Mutating an antibody Fv against the repressor ArsD

The surface this antibody covers on ArsD, the arsenical resistance operon repressor from Bacillota, centres on a glutamate-rich helix and the loop after it, where a phenylalanine precedes a largely acidic stretch. The N-terminus, a strand and the end of another helix complete the site.

Target sequence: MKKMYIYEGAMCCSTGVCGPSPDEELMRVSTLVDKLKKSGASIERYNLTNNTKEFVENKTVNSLLDEKGEDVLPVVIVDDEVVMTAKYPSNEEFYEMLFLDGDAIEETNNDGGSCCSGSGCCC

Starting Fv: VH: EVQLQESGPGLVQPSQSLSITCTVSGFSLSDFAMHWVRQSPGKGLEWLGVINKLGYKAYNAAFISRLSISKDNSKSQVFFKMNSLQTNDTAIYFCVRERTKKDKDEYWGQGTLVTVSA VL: DVLMTQTPLSLPVSLGDQASISCRSSQTLLFSNGNNYLEWYLQKPGQSPKLLIYKASNRASGVPDRFSGSGSGTDFTLKISRVEAADLGVYYCFQRYGPTYTFGGGTKLEIK

Modelled complex:
Amino acid sequence: MKKMYIYEGAMCCSTGVCGPSPDEELMRVSTLVDKLKKSGASIERYNLTNNTKEFVENKTVNSLLDEKGEDVLPVVIVDDEVVMTAKYPSNEEFYEMLFLDGDAIEETNNDGGSCCSGSGCCC
Amino acid sequence: EVQLQESGPGLVQPSQSLSITCTVSGFSLSDFAMHWVRQSPGKGLEWLGVINKLGYKAYNAAFISRLSISKDNSKSQVFFKMNSLQTNDTAIYFCVRERTKKDKDEYWGQGTLVTVSA
Amino acid sequence: DVLMTQTPLSLPVSLGDQASISCRSSQTLLFSNGNNYLEWYLQKPGQSPKLLIYKASNRASGVPDRFSGSGSGTDFTLKISRVEAADLGVYYCFQRYGPTYTFGGGTKLEIK
């Protein structure tokens, strides 16, 4: 099983999908990651606000932050290898990084819904 | 026209490393995953590993400690390296282009025989 | 990694007979999308392997309808309804569930 870790910038909640007008890319990523985890994929998301321990423990992520600052985030790691920096993967890139069949998007519901709805930050 | 051709050393001594190059034409390596498979008289077909179109890799667990796959898209070449060969690694080694949703044809190279002999 | 077990290892037949080959996996090949990531290949003497069946039951392009695949989860079967001389060779099942892949040990279809 491939294991993916996404190290992300500071966020108001674990997904960064906050309030009535959330970032469209973070909504896409949160929706896809939720679908993939429900299908059994191993994906963990760590952000600077809520997961400071995980950032401290990863020497590779620390070195990237020291060298390039927070603009290097997000940092995507698969099986201890950095596979992407400074942008989130596309949906196709997520499938390729995890060796999943892109045709496998059978009707798992795509409500797009994160835990955030209505006013204020959630999760 | 799609073509795949493996080029390897033929004969290797035990404990040495094996390097094989798969040279492709008629398609871009940025669009297809490439697999390595070997075949021996005693064991039939064995899947060894894959490098996908974006360059991510997965390996057969029995080989992961001594196998490395890489590629150079600009040279249209896929590279196979395996360390610590023994006589039971004698086989025909194939590179294979995986089919996609848009191009459903699977292509196999003709194979290259690697003999491991003292 | 997933272990794939094929039976029989050798299957002698007469031309025109029905043939049946079994493949079992050590874990399920049924993904949450409802697909079984099991394939069947035929390798004829002197040739590279060719795909016959993908996703357990779908025939590849150009494969005659006398070939059929069935099964789900861990147990799969390839059937040939009327064996022809062109069908002789070694059949392999192959799991593509991922991220690693595995061939079965092979079944040699040969004349009795």

Numbering is sequential along each chain. Binder residues are marked VH or VL, and unmarked residues belong to ArsD. All the structures and binding changes here are computed, and none has been measured.

At the start, CDR-H2 holds the helix and the phenylalanine. VH V50, N52, Y56 and A58 gather around target F99, while VH K53 pairs with E92. Along the acidic loop, VH K101 meets D103, VL Y37 and VL K55 meet D101, and CDR-L1 also reaches S39 and A104.

Carrying VL S32->N + VL Y37->L, the binder is predicted to bind much like the starting design, which stays the best so far. The serine's hydrogen bond to S39 gives way to glancing contact with K38, S39 and G40. The leucine loses the tyrosine's hydrogen bond to D101 and rests on A104, which VL N33 leaves. Neither bond seems essential here.

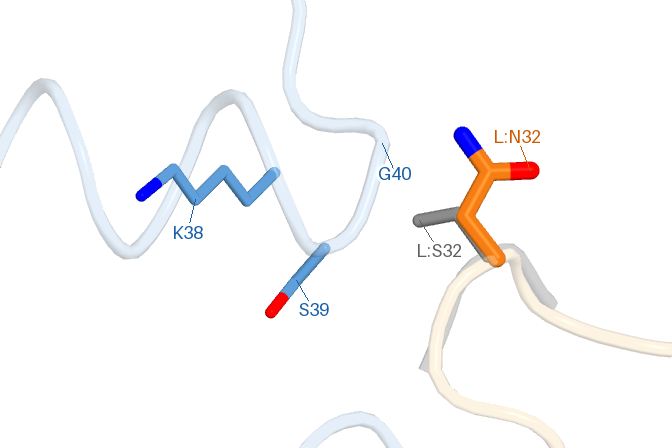
VL S32->N near K38, S39 and G40, with the old binder overlaid on the new pose, the old side chain gray, the new one orange and target residues blue. Dashes in these pictures mark polar contacts in a single prediction; a bond that most other predictions lack is treated as absent in the text.

Variant VH K53->Y + VL S32->N has far lower predicted affinity than the starting design, and cannot be placed reliably on the target. Tyrosine cannot replace the lysine's salt bridge to E92. Since VL S32->N was tolerated in the previous pair, I suspect the lost charge.

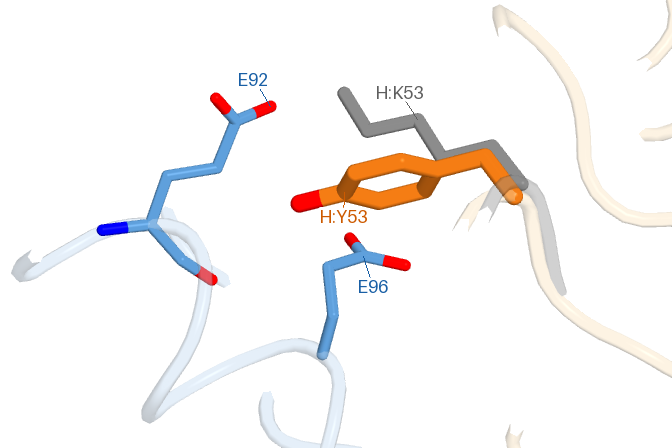
VH K53->Y overlaid on the earlier pose, beside E92 and E96.

Scored against the starting design, VL N33->R is judged better in predicted binding and is carried forward. The asparagine lay against A104; the arginine reaches T108, and VL F31 gains contact with S39. A long, positive side chain plausibly suits this acidic stretch, although no salt bridge appears.

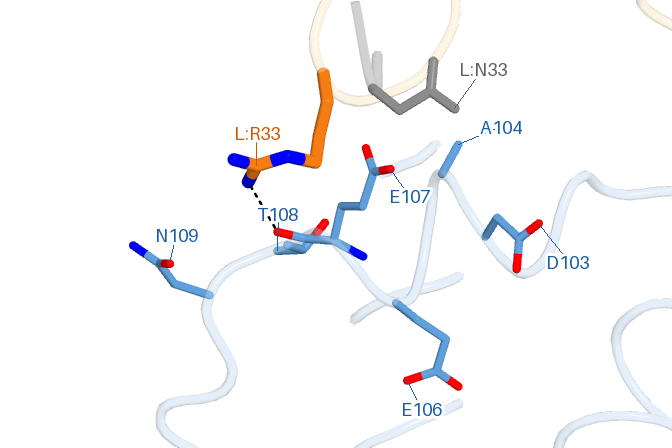
VL N33->R with D103, A104, E106, E107 and T108.

With VH A58->N + VL Y97->A, the binder is expected to be far weaker than the best design so far. No dependable complex emerges. VH A58 sat against F99, and VL Y97 grazed M1 and F99, so the pair may crowd the phenylalanine with a polar group while removing support nearby.

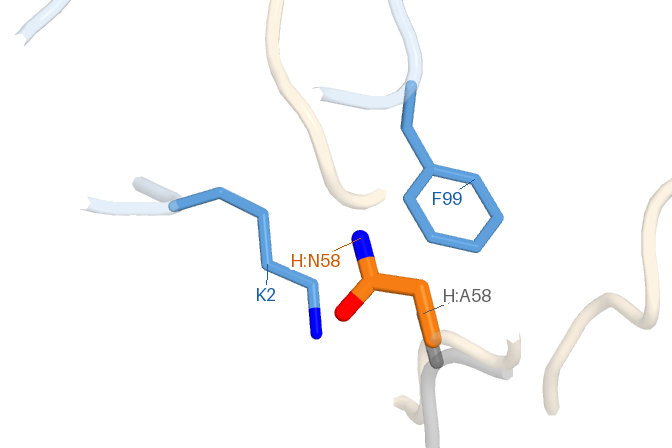
VH A58->N beside K2 and F99.

For VL S32->L, computed affinity is far lower than for the best design so far. The serine only skimmed S39, A104 and T108, and the leucine variant finds no convincing binding mode. The loop may not accommodate the bulk in this setting, but the contacts do not explain so large a drop.

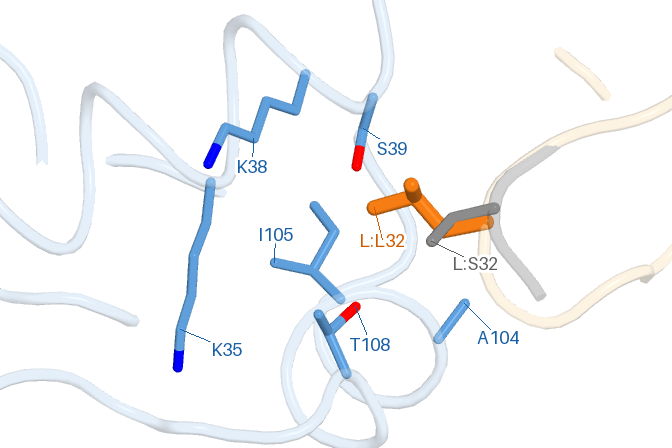
VL S32->L overlaid on the earlier pose, near S39, A104, I105 and T108.

Set against the best design so far, VH K53->R + VL Y97->F is predicted to bind worse. The arginine keeps the salt bridge to E92 and adds one to E96. The phenylalanine, however, loses the tyrosine's faint contacts, VL F31 leaves S39 and L100, and VL Y37 stops packing against D101. These losses may outweigh the extra charge pairing.

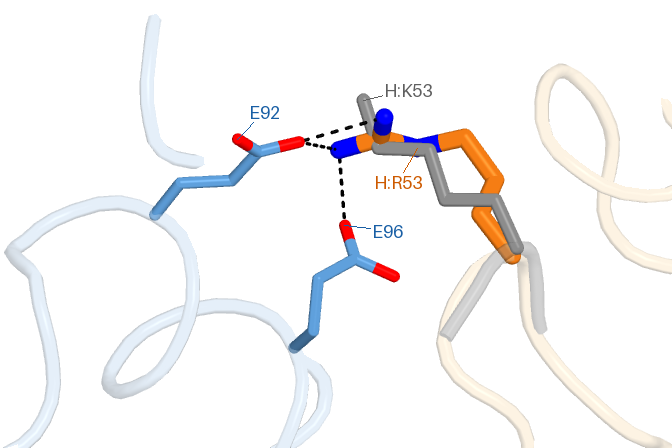
VH K53->R with E92 and E96.

Carrying VH V50->L + VL Y37->K, the binder is modelled as weaker than the best design so far. The leucine still touches F99, and the lysine turns the hydrogen bond to D101 into a salt bridge. But the pose shifts: VH N52 leaves F99, VH K57 loses its backbone hydrogen bond to K2, and VH K53 trades packing against E92 for a backbone hydrogen bond to E96. Extra bulk beside F99 could be responsible, though neither mutation is tested alone.

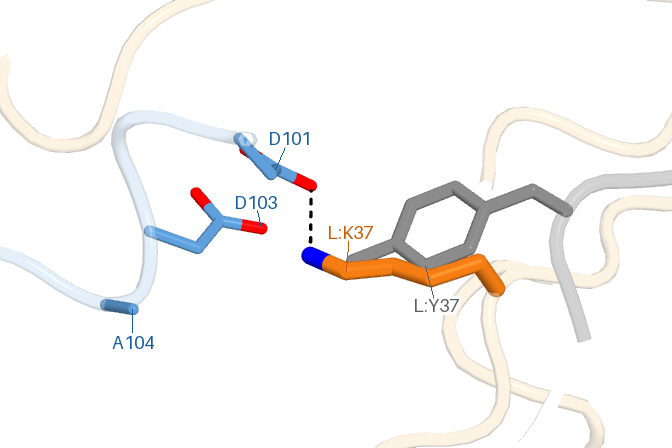
VL Y37->K near D101, D103 and A104.

Variant VH N52->F + VL R33->F falls far below the best design so far in predicted affinity, and its placement is uncertain. VH N52 hydrogen-bonded to the backbone and side chain of E96, which phenylalanine cannot do. The pair also removes the helpful arginine at T108, so either mutation could contribute.

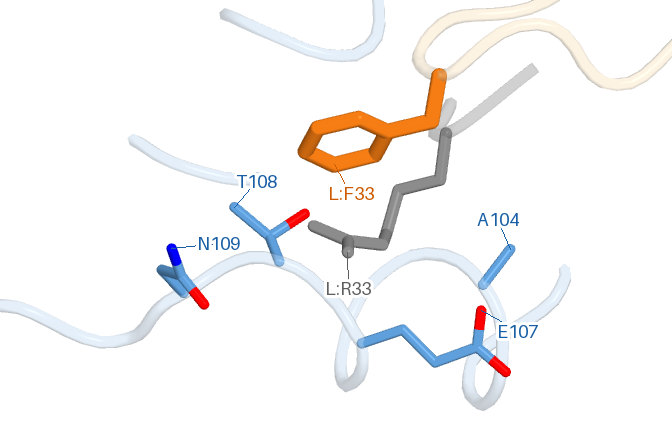
VL R33->F overlaid on the earlier pose, near A104, E107, T108 and N109.

Compared with the best design so far, VL S32->L + VL Y97->I is judged better in modelled binding, and both mutations are kept. Where the serine made only light contact, the leucine nestles against S39, D101, A104 and I105. VL R33 gains A104 and a salt bridge to E107, and VL K55 pairs with D101, although VL F31 leaves S39 and I105. The isoleucine merely brushes F99. As the same leucine fared badly alone, replacing VL Y97 may give CDR-L1 room to settle differently.

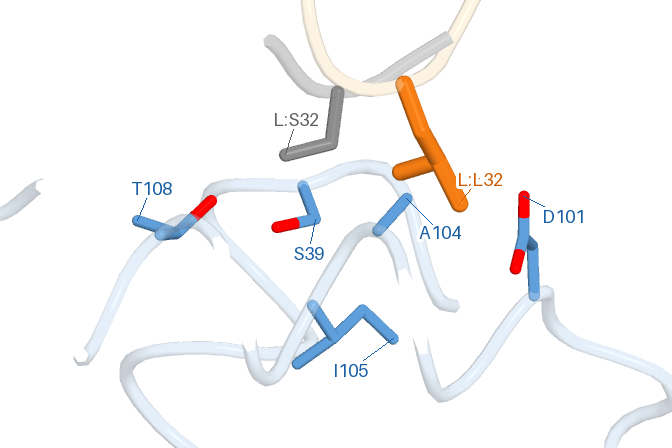
VL S32->L among S39, D101, A104, I105 and T108.

With VL F31->R + VL T100->P, the binder is predicted to be stronger than the best design so far, and this pair is also kept. The phenylalanine lay on L100, whereas the arginine hydrogen-bonds to the S39 backbone. Like the threonine, the proline makes no lasting target contact, but its neighbour VL P99 gains a main-chain hydrogen bond with M1, perhaps because CDR-L3 stiffens. The gain comes despite VL L32 losing its packing against S39, D101 and A104.

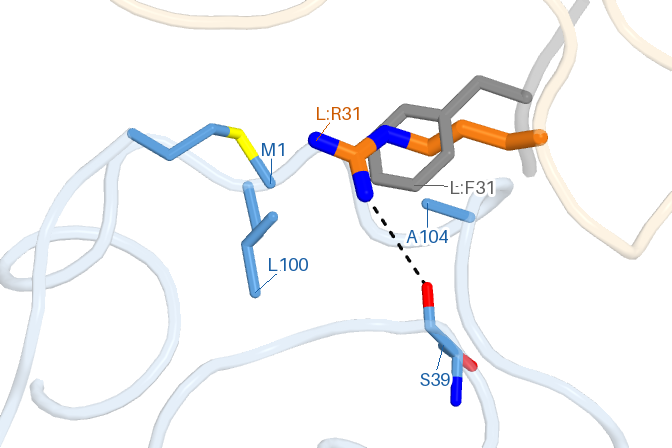
VL F31->R with M1, S39, L100 and A104.

For VH Y56->K + VL Y101->F, predicted affinity is far lower than for the best design so far. VH Y56 spanned V83, E96, M97 and F99, and lysine retains only V83 and F99. The VL mutation gives up a slight touch on F99. Packing of VH N52 on E96 and VL P99 on K2 also goes, though VH K53 gains a salt bridge to E96. Charge seems a poor substitute for a broad ring on this mostly hydrophobic patch.

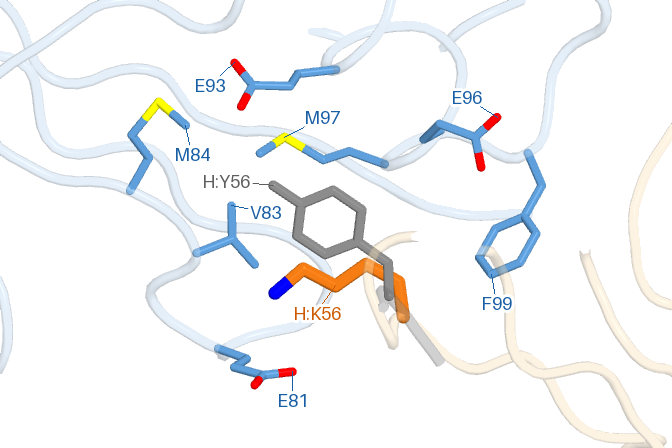
VH Y56->K with V83, E96, M97 and F99.

Scored against the best design so far, VH L54->F + VL N35->L comes out about equal in predicted binding and is not adopted. The phenylalanine covers E92, E93 and E96 just as leucine did. VL L35 swaps a marginal contact with D103 for packing against A104, and VL L32 regains S39, without evident benefit.

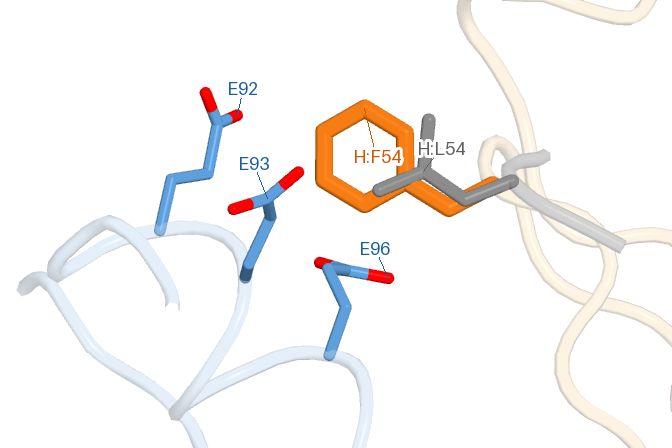
VH L54->F beside E92, E93 and E96.

Carrying VL G98->T + VL Y101->Q, the binder is expected to be weaker than the best design so far. The threonine grazes M1 as glycine did, and the glutamine loses a faint contact with F99. The clearer losses lie elsewhere: the bonds from VL R31 to S39, VL K55 to D101 and VL P99 to M1. These CDR-L3 positions may help orient the light chain.

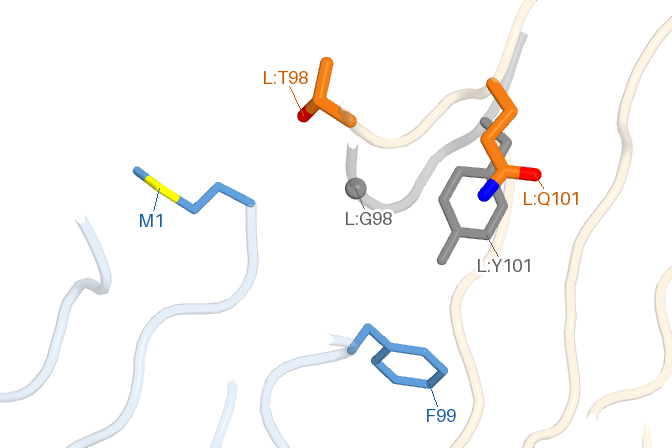
VL G98->T + VL Y101->Q near M1 and F99.

Variant VH L54->V has lower computed affinity than the best design so far. Leucine lay across E92, E93 and E96, but the shorter valine reaches only E96. VH N52 also stops packing against E96, and a new salt bridge there from VH K53 does not compensate. Reach along the helix appears to matter.

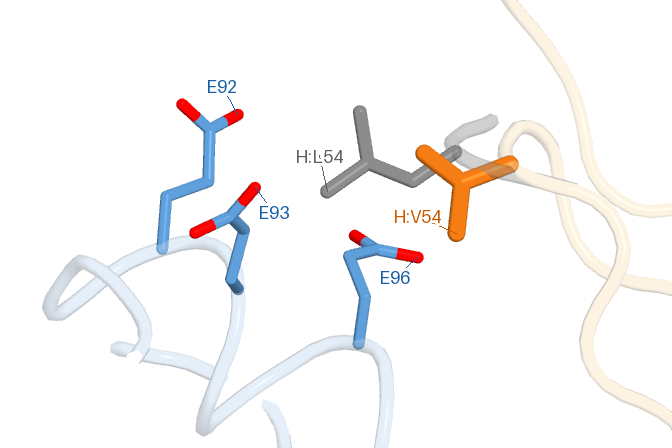
VH L54->V beside E92, E93 and E96.

Against the best design so far, VH N52->D + VH L54->F is judged far worse in predicted binding, with no trustworthy pose. The phenylalanine was tolerated earlier, so suspicion falls on the aspartate, which would replace a hydrogen-bond donor with a negative charge right beside E96.

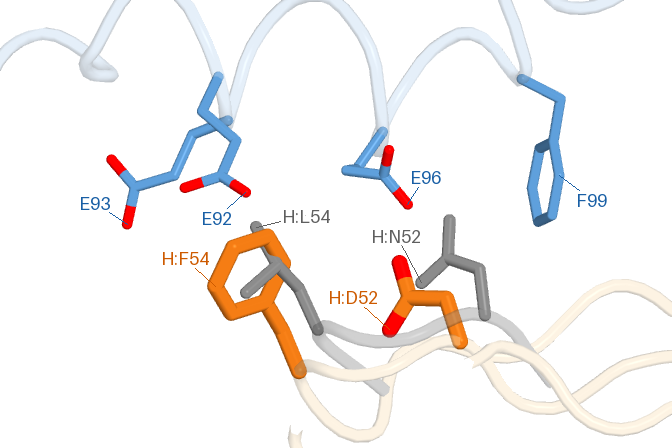
VH N52->D + VH L54->F overlaid on the earlier pose, with E92, E93, E96 and F99.

With the reversion VL R33->N, predicted binding is about the same as for the best design so far, which keeps its arginine. That arginine rests on E106, while asparagine hydrogen-bonds to the D103 backbone and touches A104. Arginine's earlier advantage apparently depends on the surrounding residues.

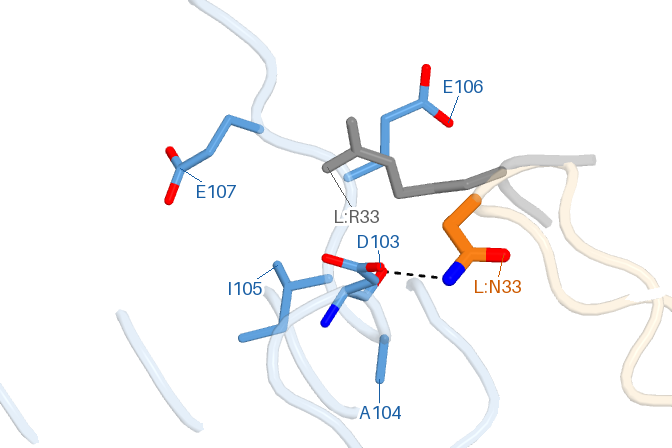
VL R33->N with D103, A104, I105, E106 and E107.

The best design overall carries VL F31->R + VL S32->L + VL N33->R + VL Y97->I + VL T100->P, with VH unchanged. It is predicted to bind far better than the start, and its interface is modelled with confidence.

Final Fv: VH: EVQLQESGPGLVQPSQSLSITCTVSGFSLSDFAMHWVRQSPGKGLEWLGVINKLGYKAYNAAFISRLSISKDNSKSQVFFKMNSLQTNDTAIYFCVRERTKKDKDEYWGQGTLVTVSA VL: DVLMTQTPLSLPVSLGDQASISCRSSQTLLRLRGNNYLEWYLQKPGQSPKLLIYKASNRASGVPDRFSGSGSGTDFTLKISRVEAADLGVYYCFQRIGPPYTFGGGTKLEIK

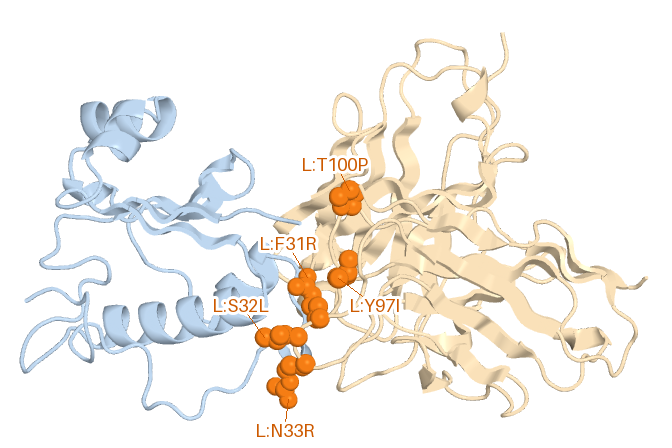
The whole final complex, with ArsD pale blue, the binder pale orange and the mutated side chains as orange spheres.

The predictions favor a binder whose CDR-H2 closely fits the acidic helix and F99. That means a neutral hydrogen-bond donor at VH 52 for E96, a positive charge at VH 53 for E92, leucine or phenylalanine at VH 54, tyrosine at VH 56, and compact nonpolar residues at VH 50 and VH 58. Much of this is inferred from paired mutations. On the acidic loop, VH K101 and VL K55 supply the complementary charge.

In VL, the predictions favor arginine at 31 together with proline at 100, and leucine at 32 when isoleucine at 97 accompanies it, while 33 accepts arginine or asparagine in the final setting. They argue against acid or bulk at VH 52, shortening VH 54, crowding F99, replacing VL G98 and VL Y101 together, and gaining a salt bridge at the expense of packing.